# Trial-by-trial redesign of a minibinder against a DUF4783 domain-containing protein

The target is a bacterial DUF4783 domain-containing protein.

Target sequence: MYNNIQFIVKRYSINLMLLIIMSINSSFINQENTIEKIKKAIEITSPREIINLLHDDYELNIENELINSNKNKTELVLKNFFDQQPLKTLNFIHEGEVNNEINYILAEYKTETSSYSIIIFIKKKFDNLKISRLIINKE

Starting binder sequence: SDEEAAEILRVFEEVVSKIAAKDLDSEKRESLINQLRYILRNSQNPELRKAARILLIFLTSQQ

A model of the two together, with the target as the first chain:
Amino acid sequence: MYNNIQFIVKRYSINLMLLIIMSINSSFINQENTIEKIKKAIEITSPREIINLLHDDYELNIENELINSNKNKTELVLKNFFDQQPLKTLNFIHEGEVNNEINYILAEYKTETSSYSIIIFIKKKFDNLKISRLIINKE
Amino acid sequence: SDEEAAEILRVFEEVVSKIAAKDLDSEKRESLINQLRYILRNSQNPELRKAARILLIFLTSQQ
């Protein structure tokens, strides 16, 4: 009787450890895929895709014009920017992390007439990464 | 050198942390600007120079 109970407990402990390991690995893969989705959304200059990746407490800042908490307005502002400054070359220059809490991406957005610098701040929301700030300044 | 690159990356982390927090007193801000300008002028790594230039733009535009 005791041996049967110990065997059952050991088996559940092993299965629980395997579930924890699988959950940890799935979370890391999801975070990496989300960062690539963020980069792709900028690369294809899609206002809709960018809006879908915004954190609830997001902030867009284009040349010192700040927008938050209104995704419809944010989408229109992004569309106007991409339409008036069509992308020719996008370079992701540097990526890093601050305090194990905030991911950031530095990018260079070149058009026919202008160059823009971009910094993207990325924070967790539950198990997903979201854009918390998107700042675009002319060089 | 690897030591130089590691120091540059520490400067970048400090700059980005201050930009993210929107917490830049003017003395610390000027010190970081000067460090970024030094990196831009003297680093032989083109990626680090470009990163320093970008961070300068955001640091000087955050008034």

Everything said here about structure and binding comes from computational prediction, not from measurement.

## 1. Leucine 9 to methionine, isoleucine 54 to leucine

The starting design is the first template. Its Leu9, on helix 1, only brushes the target's His94. Its Ile54, on helix 3, sits against the target's Ile93, Leu106 and Ser117.

Following these two substitutions, the target is predicted to be bound worse than by the template, which stays in place. Met9 now rests properly on His94, and Leu54 keeps all its old contacts and adds Ala107. The contacts therefore don't explain the loss.

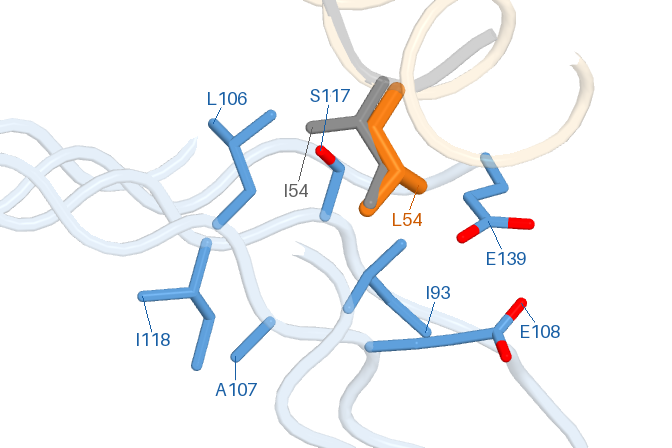
Isoleucine 54 to leucine in close-up, with the old side chain gray, the new one orange and target residues such as Ile93, Leu106 and Ser117 blue. Each close-up shows one of several predicted models, with close polar atoms joined by dashes; the text follows the consensus of the predictions, so the two can differ.

## 2. Serine 17 to lysine, alanine 20 to glutamate

Both positions are on helix 1. Ser17 has slight contact with the target's Val98 and Asn99, while Ala20 lies against Phe121.

With lysine 17 and glutamate 20, the binder's predicted hold on the target tightens, and this design becomes the template. Lys17 settles on Val98. Glu20 covers Ile102 as well as Phe121, and its backbone hydrogen-bonds to Arg133. The longer side chains probably help by covering more of the target, but the two arrive together, so neither can be credited alone.

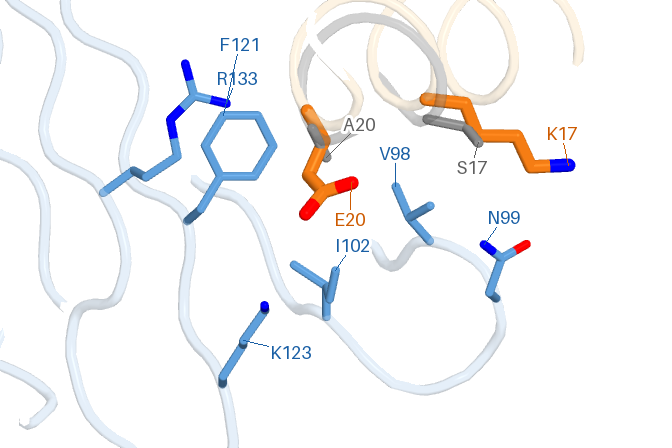
Alanine 20 to glutamate and serine 17 to lysine in close-up, with the target's Val98, Ile102, Phe121 and Arg133 among the residues drawn.

## 3. Glutamate 13 to asparagine, isoleucine 54 to methionine

Glu13, on helix 1, grazes the target's Glu97, Val98 and Asn99. Ile54 still holds Ile93, Leu106 and Ser117.

Binding is evaluated for this pair, which is predicted to hurt it; the template stays. Asn13 gains a hydrogen bond to Tyr104, Met54 reaches Ala107 in addition to the old contacts, and the binder's Lys50 forms a salt bridge with Glu108. Against that, Ala51 loses His94. On contacts alone the result is unexplained.

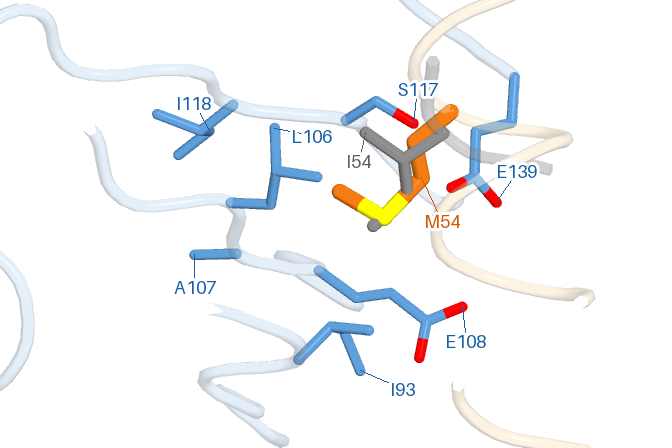
Isoleucine 54 to methionine in close-up, with the target's Ile93, Leu106, Ala107 and Ser117 among the residues drawn.

## 4. Isoleucine 54 to leucine, leucine 55 to valine

These neighbors sit on helix 3. Ile54 has the contacts already described, and Leu55 rests on the target's Leu106.

The double substitution, compared with the template, is predicted to reduce affinity for the target, and by a large margin. The template stays. The binder is no longer placed with confidence, so there are no new contacts to read. One possible reason is that valine, shorter than leucine, fills less space against Leu106.

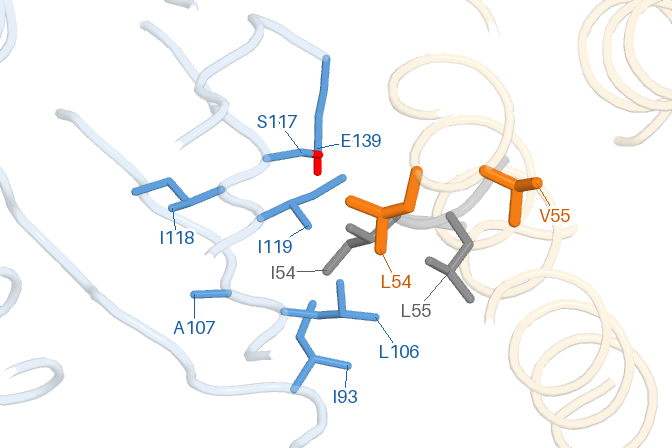
Isoleucine 54 to leucine and leucine 55 to valine in close-up, with the target's Ile93, Leu106, Ser117 and Ile119 among the residues drawn.

## 5. Valine 16 to phenylalanine, phenylalanine 58 to methionine

Val16, on helix 1, touches the target's Val98, Tyr104 and Phe121. Phe58, on helix 3, spreads over Ser117, Ile118, Ile119, Ile135 and Asn137.

Following this exchange, the target is predicted to be bound far worse than by the template, which is kept. The model can't settle on a reliable arrangement. Phenylalanine may simply be too large for position 16, though the trial doesn't separate it from the loss of the aromatic ring at 58.

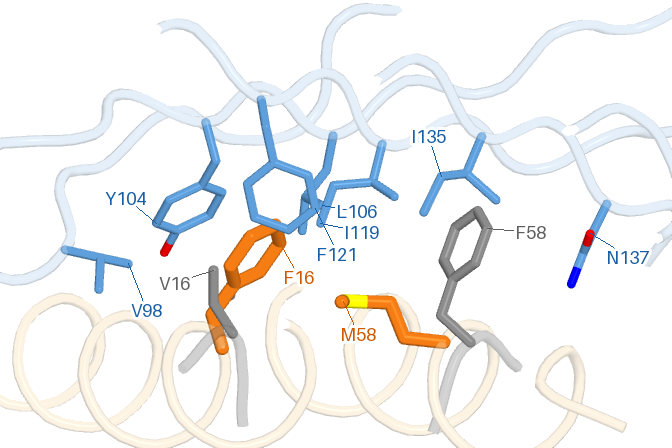
Phenylalanine 58 to methionine and valine 16 to phenylalanine, laid onto the earlier design's pose, with the target's Tyr104, Ile119, Phe121 and Ile135 among the residues drawn.

## 6. Glutamate 13 to leucine, glutamate 20 to leucine

Two acidic residues on helix 1 become greasy. Glu13 only skims Glu97, Val98 and Asn99. Glu20 covers Ile102 and Phe121, with its backbone bonded to Arg133.

With both leucines, the predicted hold of the binder loosens severely, and the template stays. No trustworthy pose remains to inspect. A likely reason is that bulky greasy side chains suit the charged and polar target residues nearby poorly.

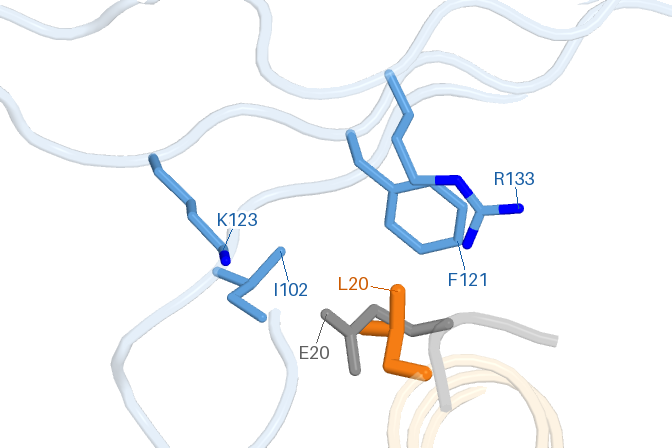
Glutamate 20 to leucine, laid onto the earlier design's pose, with the target's Ile102, Phe121, Lys123 and Arg133 drawn.

## 7. Glutamate 20 to lysine, arginine 53 to tyrosine

Glu20 is as before. Arg53, on helix 3, makes a salt bridge with the target's Glu108.

Binding is evaluated for this combination, which is predicted to hurt it badly; the template is unchanged. Once more the interface is not confidently modelled. Charge offers a plausible reason: Lys20 would bring a positive charge toward the target's positive Arg133, while Tyr53 cannot form the salt bridge.

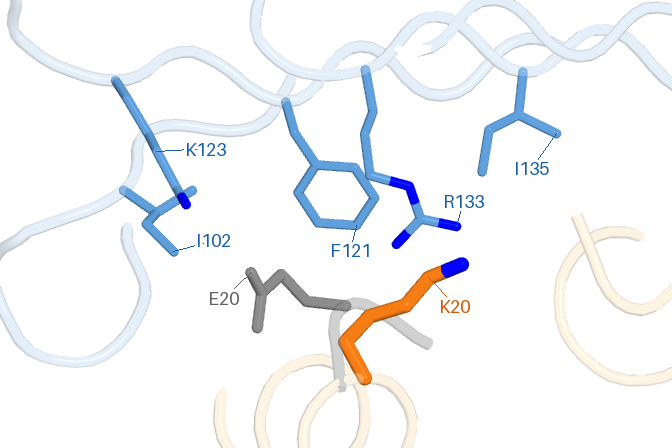
Glutamate 20 to lysine, laid onto the earlier design's pose, with the target's Phe121, Lys123 and Arg133 among the residues drawn.

## 8. Glutamate 20 to aspartate, arginine 53 to lysine

This trial changes the same two positions but keeps the charge at each. The old contacts are those of the previous trial.

Compared with the template, the pair is predicted to preserve affinity for the target, so the template stays. Asp20 loses Ile102 but keeps Phe121 and the backbone bond to Arg133, and it forms salt bridges with Lys123 and Arg133. Lys53 holds no lasting contact. The new salt bridges may make up for what is lost.

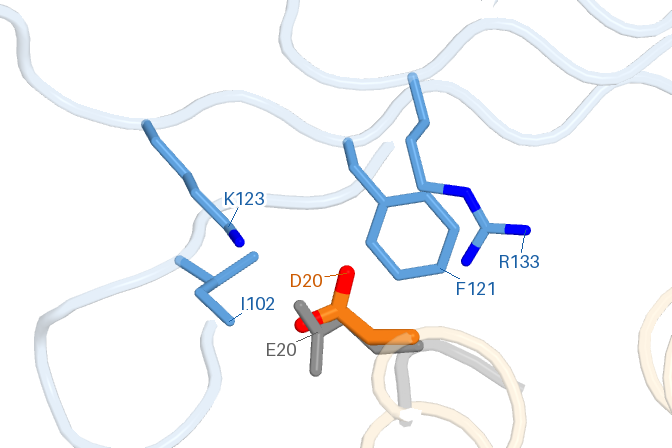
Glutamate 20 to aspartate in close-up, with the target's Ile102, Phe121, Lys123 and Arg133 drawn.

## 9. Valine 16 to leucine, lysine 50 to arginine

Val16 touches Val98, Tyr104 and Phe121. Lys50, on helix 3, lies along the target's Ile93.

Following these substitutions, the target is predicted to be bound better than by the template, and the new design replaces it. Leu16 keeps Tyr104 and Phe121 but gives up Val98. Arg50 stays on Ile93 and adds a salt bridge with Glu108. Elsewhere, Ile54 gains Ala107 and Ile119, the backbone of Ser61 bonds to Asn64, and Phe58 lets go of Ser117 and Ile118. The fuller contacts around Ile54 may contribute, but the trial doesn't show which substitution matters.

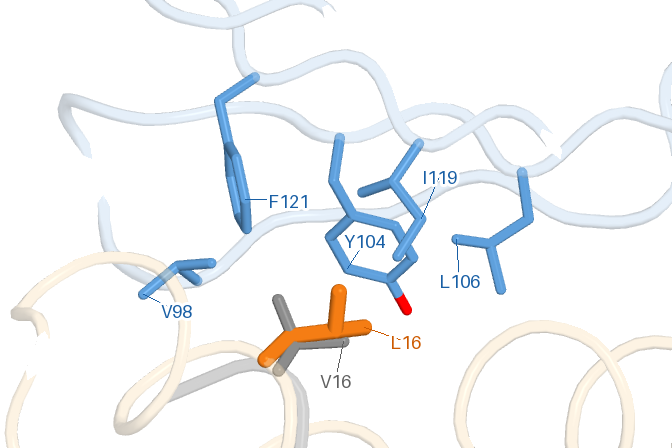
Valine 16 to leucine in close-up, with the target's Val98, Tyr104 and Phe121 among the residues drawn.

## 10. Lysine 22 to tyrosine, isoleucine 57 to threonine

Lys22, in the loop after helix 1, pairs with the target's Glu59 while lying close to the like-charged Arg133. Ile57, on helix 3, touches Ser117 and Glu139.

With tyrosine 22 and threonine 57, the binder's predicted hold is unchanged, and the template stays. Tyr22 swaps the salt bridge for a hydrogen bond to Glu59 and still rests on Arg133. Thr57 keeps both contacts and adds Asn137. The polar surroundings probably accept either kind of side chain at these places.

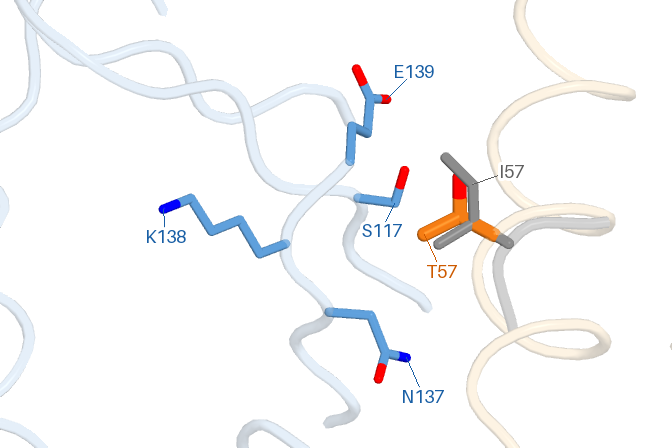
Isoleucine 57 to threonine in close-up, with the target's Ser117, Asn137, Lys138 and Glu139 drawn.

## 11. Isoleucine 54 to glutamate, isoleucine 57 to lysine

Ile54 now fills a greasy patch of the target made by Ile93, Leu106, Ala107 and Ile119, beside Ser117. Ile57 again touches Ser117 and Glu139.

Binding is evaluated for the two charged replacements, which are predicted to hurt it severely; the template stays. The model gives no dependable pose. The probable reason is the charge of Glu54, which is poorly matched to that greasy patch, though Lys57 changes at the same time.

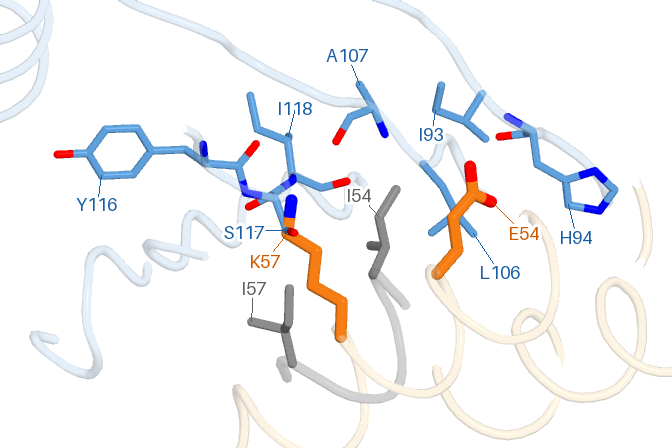
Isoleucine 54 to glutamate and isoleucine 57 to lysine, laid onto the earlier design's pose, with the target's Ile93, Leu106, Ala107 and Ser117 among the residues drawn.

## 12. Phenylalanine 12 to glycine, lysine 17 to isoleucine

On helix 1, Phe12 has by now only a light touch on the target's His94, and Lys17 lies on Val98.

This double substitution, compared with the template, is predicted to reduce affinity for the target. The template stays. Gly12 contacts nothing steadily, while Ile17 keeps Val98 and adds Asn99. Since position 17 loses no contact, glycine's flexibility within the helix is a possible reason, but the trial doesn't isolate it.

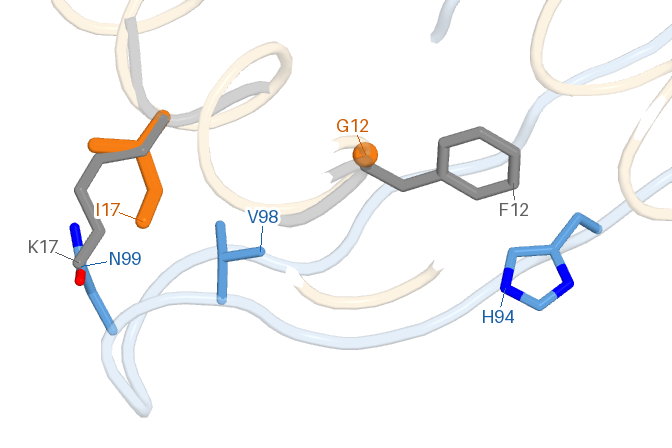
Lysine 17 to isoleucine and phenylalanine 12 to glycine in close-up, with the target's His94, Val98 and Asn99 drawn.

## 13. Leucine 55 to isoleucine, glutamine 62 to glutamate

Leu55 covers the target's Leu106. Gln62, in the loop following helix 3, hydrogen-bonds to Asn64.

Following this pair, the target is predicted to be bound as well as by the template, which remains. Ile55 still covers Leu106, and Glu62 has little more than a passing contact with Asn64. Isoleucine is as large and greasy as leucine, which probably explains why position 55 tolerates it.

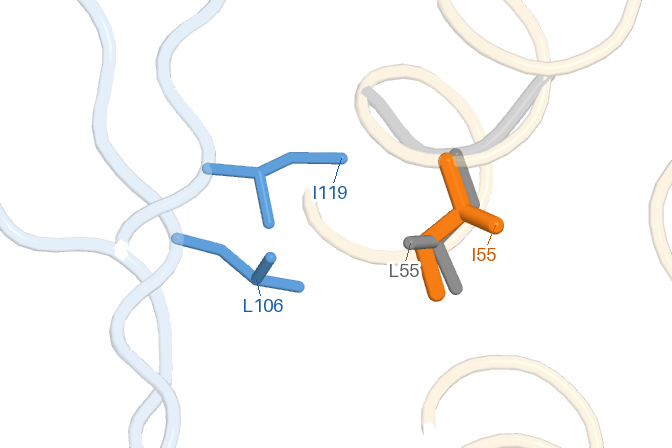
Leucine 55 to isoleucine in close-up, with the target's Leu106 and Ile119 drawn.

## 14. Arginine 50 to lysine, phenylalanine 58 to tyrosine

Arg50 lies on Ile93 and pairs with Glu108. Phe58 rests on the target's Ile119 and Ile135.

With these substitutions, the predicted hold on the target is unchanged, and the template stays. Lys50 keeps Ile93 but not the salt bridge, and Tyr58 keeps both isoleucines. Ser61 loses its hydrogen bond to Asn137. Tyrosine probably works because it preserves the aromatic ring. The salt bridge at position 50 doesn't look essential.

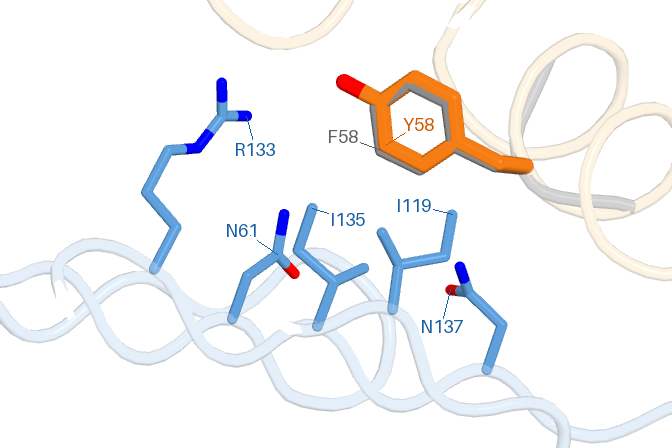
Phenylalanine 58 to tyrosine in close-up, with the target's Ile119, Ile135 and Asn137 among the residues drawn.

## 15. Leucine 16 to tryptophan, alanine 51 to phenylalanine

Leu16 touches Tyr104 and Phe121, and the small Ala51, on helix 3, sits against His94.

Binding is evaluated for these two large aromatics, which are predicted to hurt it severely. The template is kept. No confident interface is left to describe. Crowding is the likely reason, since both side chains are much bigger than those they replace.

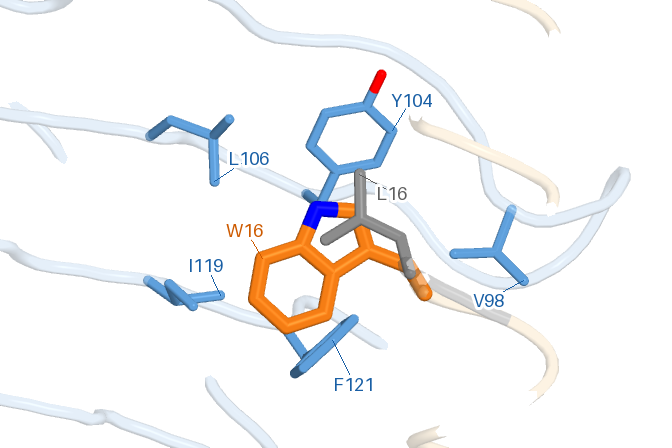
Leucine 16 to tryptophan, laid onto the earlier design's pose, with the target's Val98, Tyr104 and Phe121 among the residues drawn.

## 16. Glutamate 47 to glutamine, serine 61 to aspartate

Both residues are on helix 3. Glu47 lies on Ile93 and hydrogen-bonds to His94. Ser61 bonds to Asn137, and its backbone bonds to Asn64.

Compared with the template, the pair is predicted to reduce affinity for the target greatly, and the template stays. Gln47 remains on Ile93 but bonds to that residue's backbone instead of to His94. Asp61 only grazes Asn64, Asn137 and Lys138. The lost hydrogen bonds are a plausible reason, though they seem modest for so large a drop.

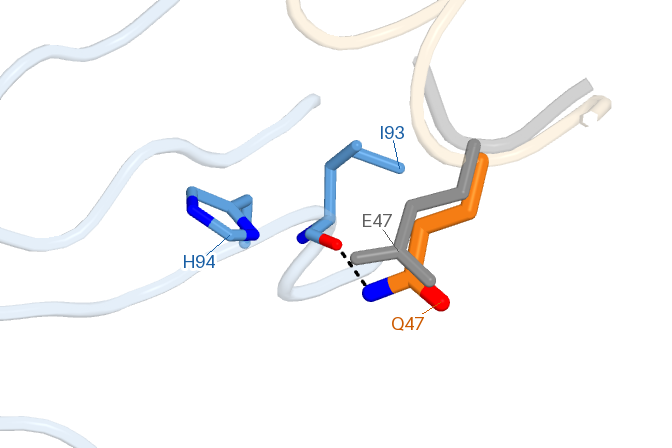
Glutamate 47 to glutamine in close-up, with the target's Ile93 and His94 drawn.

## 17. Glutamate 20 to arginine, arginine 53 to lysine

Glu20 has its familiar contacts with Ile102, Phe121 and Arg133. Arg53 now pairs with the target's Glu139.

Following this pair, the target is predicted to be bound far worse than by the template, which stays. The pose is again too uncertain to read. Lysine 53 was harmless beside aspartate 20, so suspicion falls on Arg20, whose positive charge would face the target's Arg133.

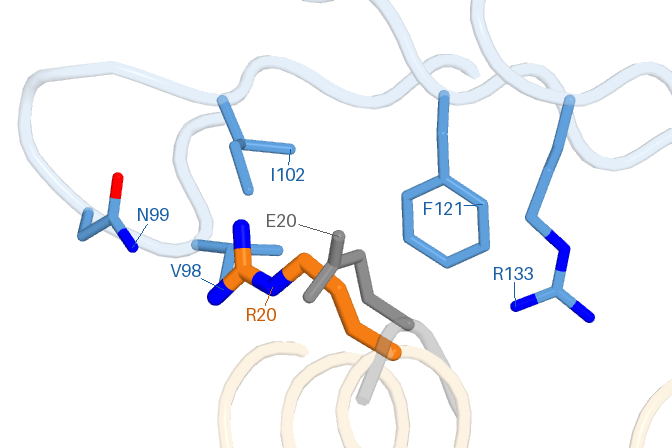
Glutamate 20 to arginine, laid onto the earlier design's pose, with the target's Ile102, Phe121 and Arg133 among the residues drawn.

## 18. Alanine 51 to methionine, isoleucine 54 to glycine

Ala51 sits against His94, and Ile54 fills the patch of Ile93, Leu106, Ala107, Ser117 and Ile119.

With methionine 51 and glycine 54, the predicted hold loosens drastically, and the template stays. Met51 reaches Ile93, His94 and Leu106, but Gly54 keeps only a backbone hydrogen bond to Ser117. Contacts made by Glu47, Arg50 and Leu55 also disappear. Probably the longer methionine cannot replace the greasy bulk lost at 54.

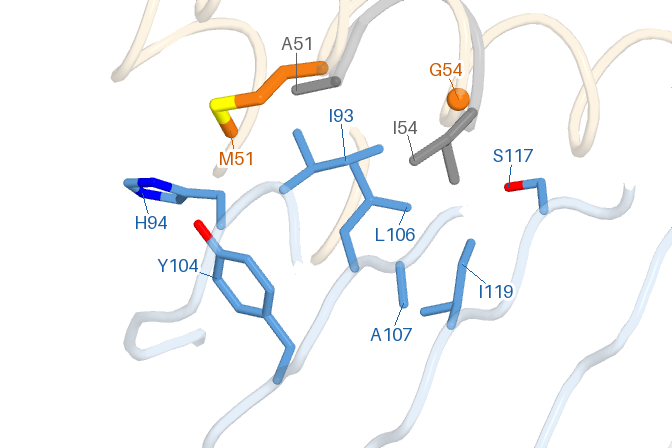
Isoleucine 54 to glycine and alanine 51 to methionine in close-up, with the target's Ile93, His94, Leu106 and Ser117 among the residues drawn.

## 19. Glutamate 20 to alanine, arginine 53 to lysine

Glu20 and Arg53 start from the contacts listed two trials earlier.

Binding is evaluated for this last pair, which is predicted neither to help nor to hurt it, so the template stands. Ala20 keeps Phe121 but loses Ile102 and the backbone bond to Arg133. Lys53 keeps the salt bridge with Glu139. Small, uncharged alanine probably avoids any clash of charge with Arg133.

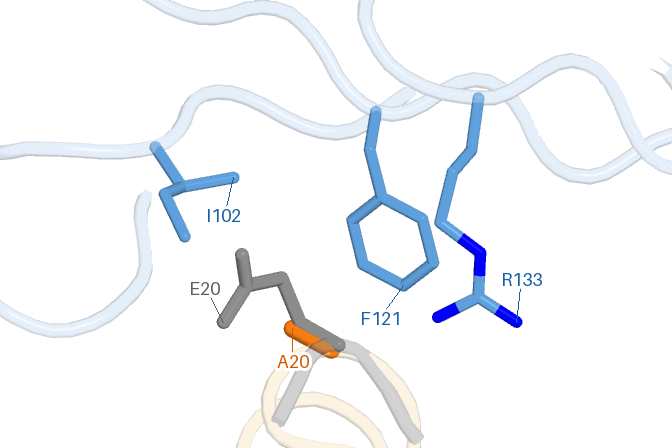
Glutamate 20 to alanine in close-up, with the target's Ile102, Phe121 and Arg133 drawn.

## The overall best

The best predicted design is the template from trial 9. It differs from the start by leucine 16, lysine 17, glutamate 20 and arginine 50.

Final binder sequence: SDEEAAEILRVFEEVLKKIEAKDLDSEKRESLINQLRYILRNSQNPELRRAARILLIFLTSQQ

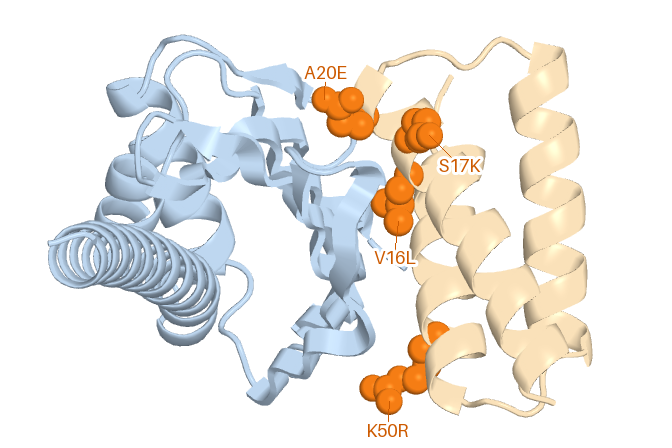
The whole final complex, with the target pale blue, the binder pale orange and the side chains that differ from the start shown as orange spheres.

## What this target wants from a binder

The predictions favor a greasy core with polar contacts around it. Position 54 is its center. Isoleucine is best there against Ile93, Leu106, Ala107 and Ile119; leucine, methionine, glutamate and glycine all appear in worse designs, though always beside a second substitution. Position 55 wants a large greasy residue over Leu106, either leucine or isoleucine. Position 58 accepts phenylalanine or tyrosine against Ile119 and Ile135.

Position 16 favors a mid-sized greasy residue beside Tyr104 and Phe121. Leucine appears in the improved design, while phenylalanine and tryptophan appear in failures. Position 51 is best left as alanine, since both larger replacements come with large losses, again in pairs.

Near Arg133, position 20 accepts glutamate, aspartate or alanine. Avoid lysine and arginine there, and probably leucine. Because alanine does as well as glutamate, the gain in trial 2 may owe more to lysine 17, but that is untested. Positions 50 and 53 suit positive side chains near Glu108 and Glu139, with lysine and arginine both acceptable. Position 22 can be lysine or tyrosine beside Glu59.

Keeping glutamate 47 and serine 61 is the cautious choice, because changing them together costs a great deal. Finally, a longer list of contacts is no guarantee: trials 1 and 3 add contacts and are still predicted to bind worse.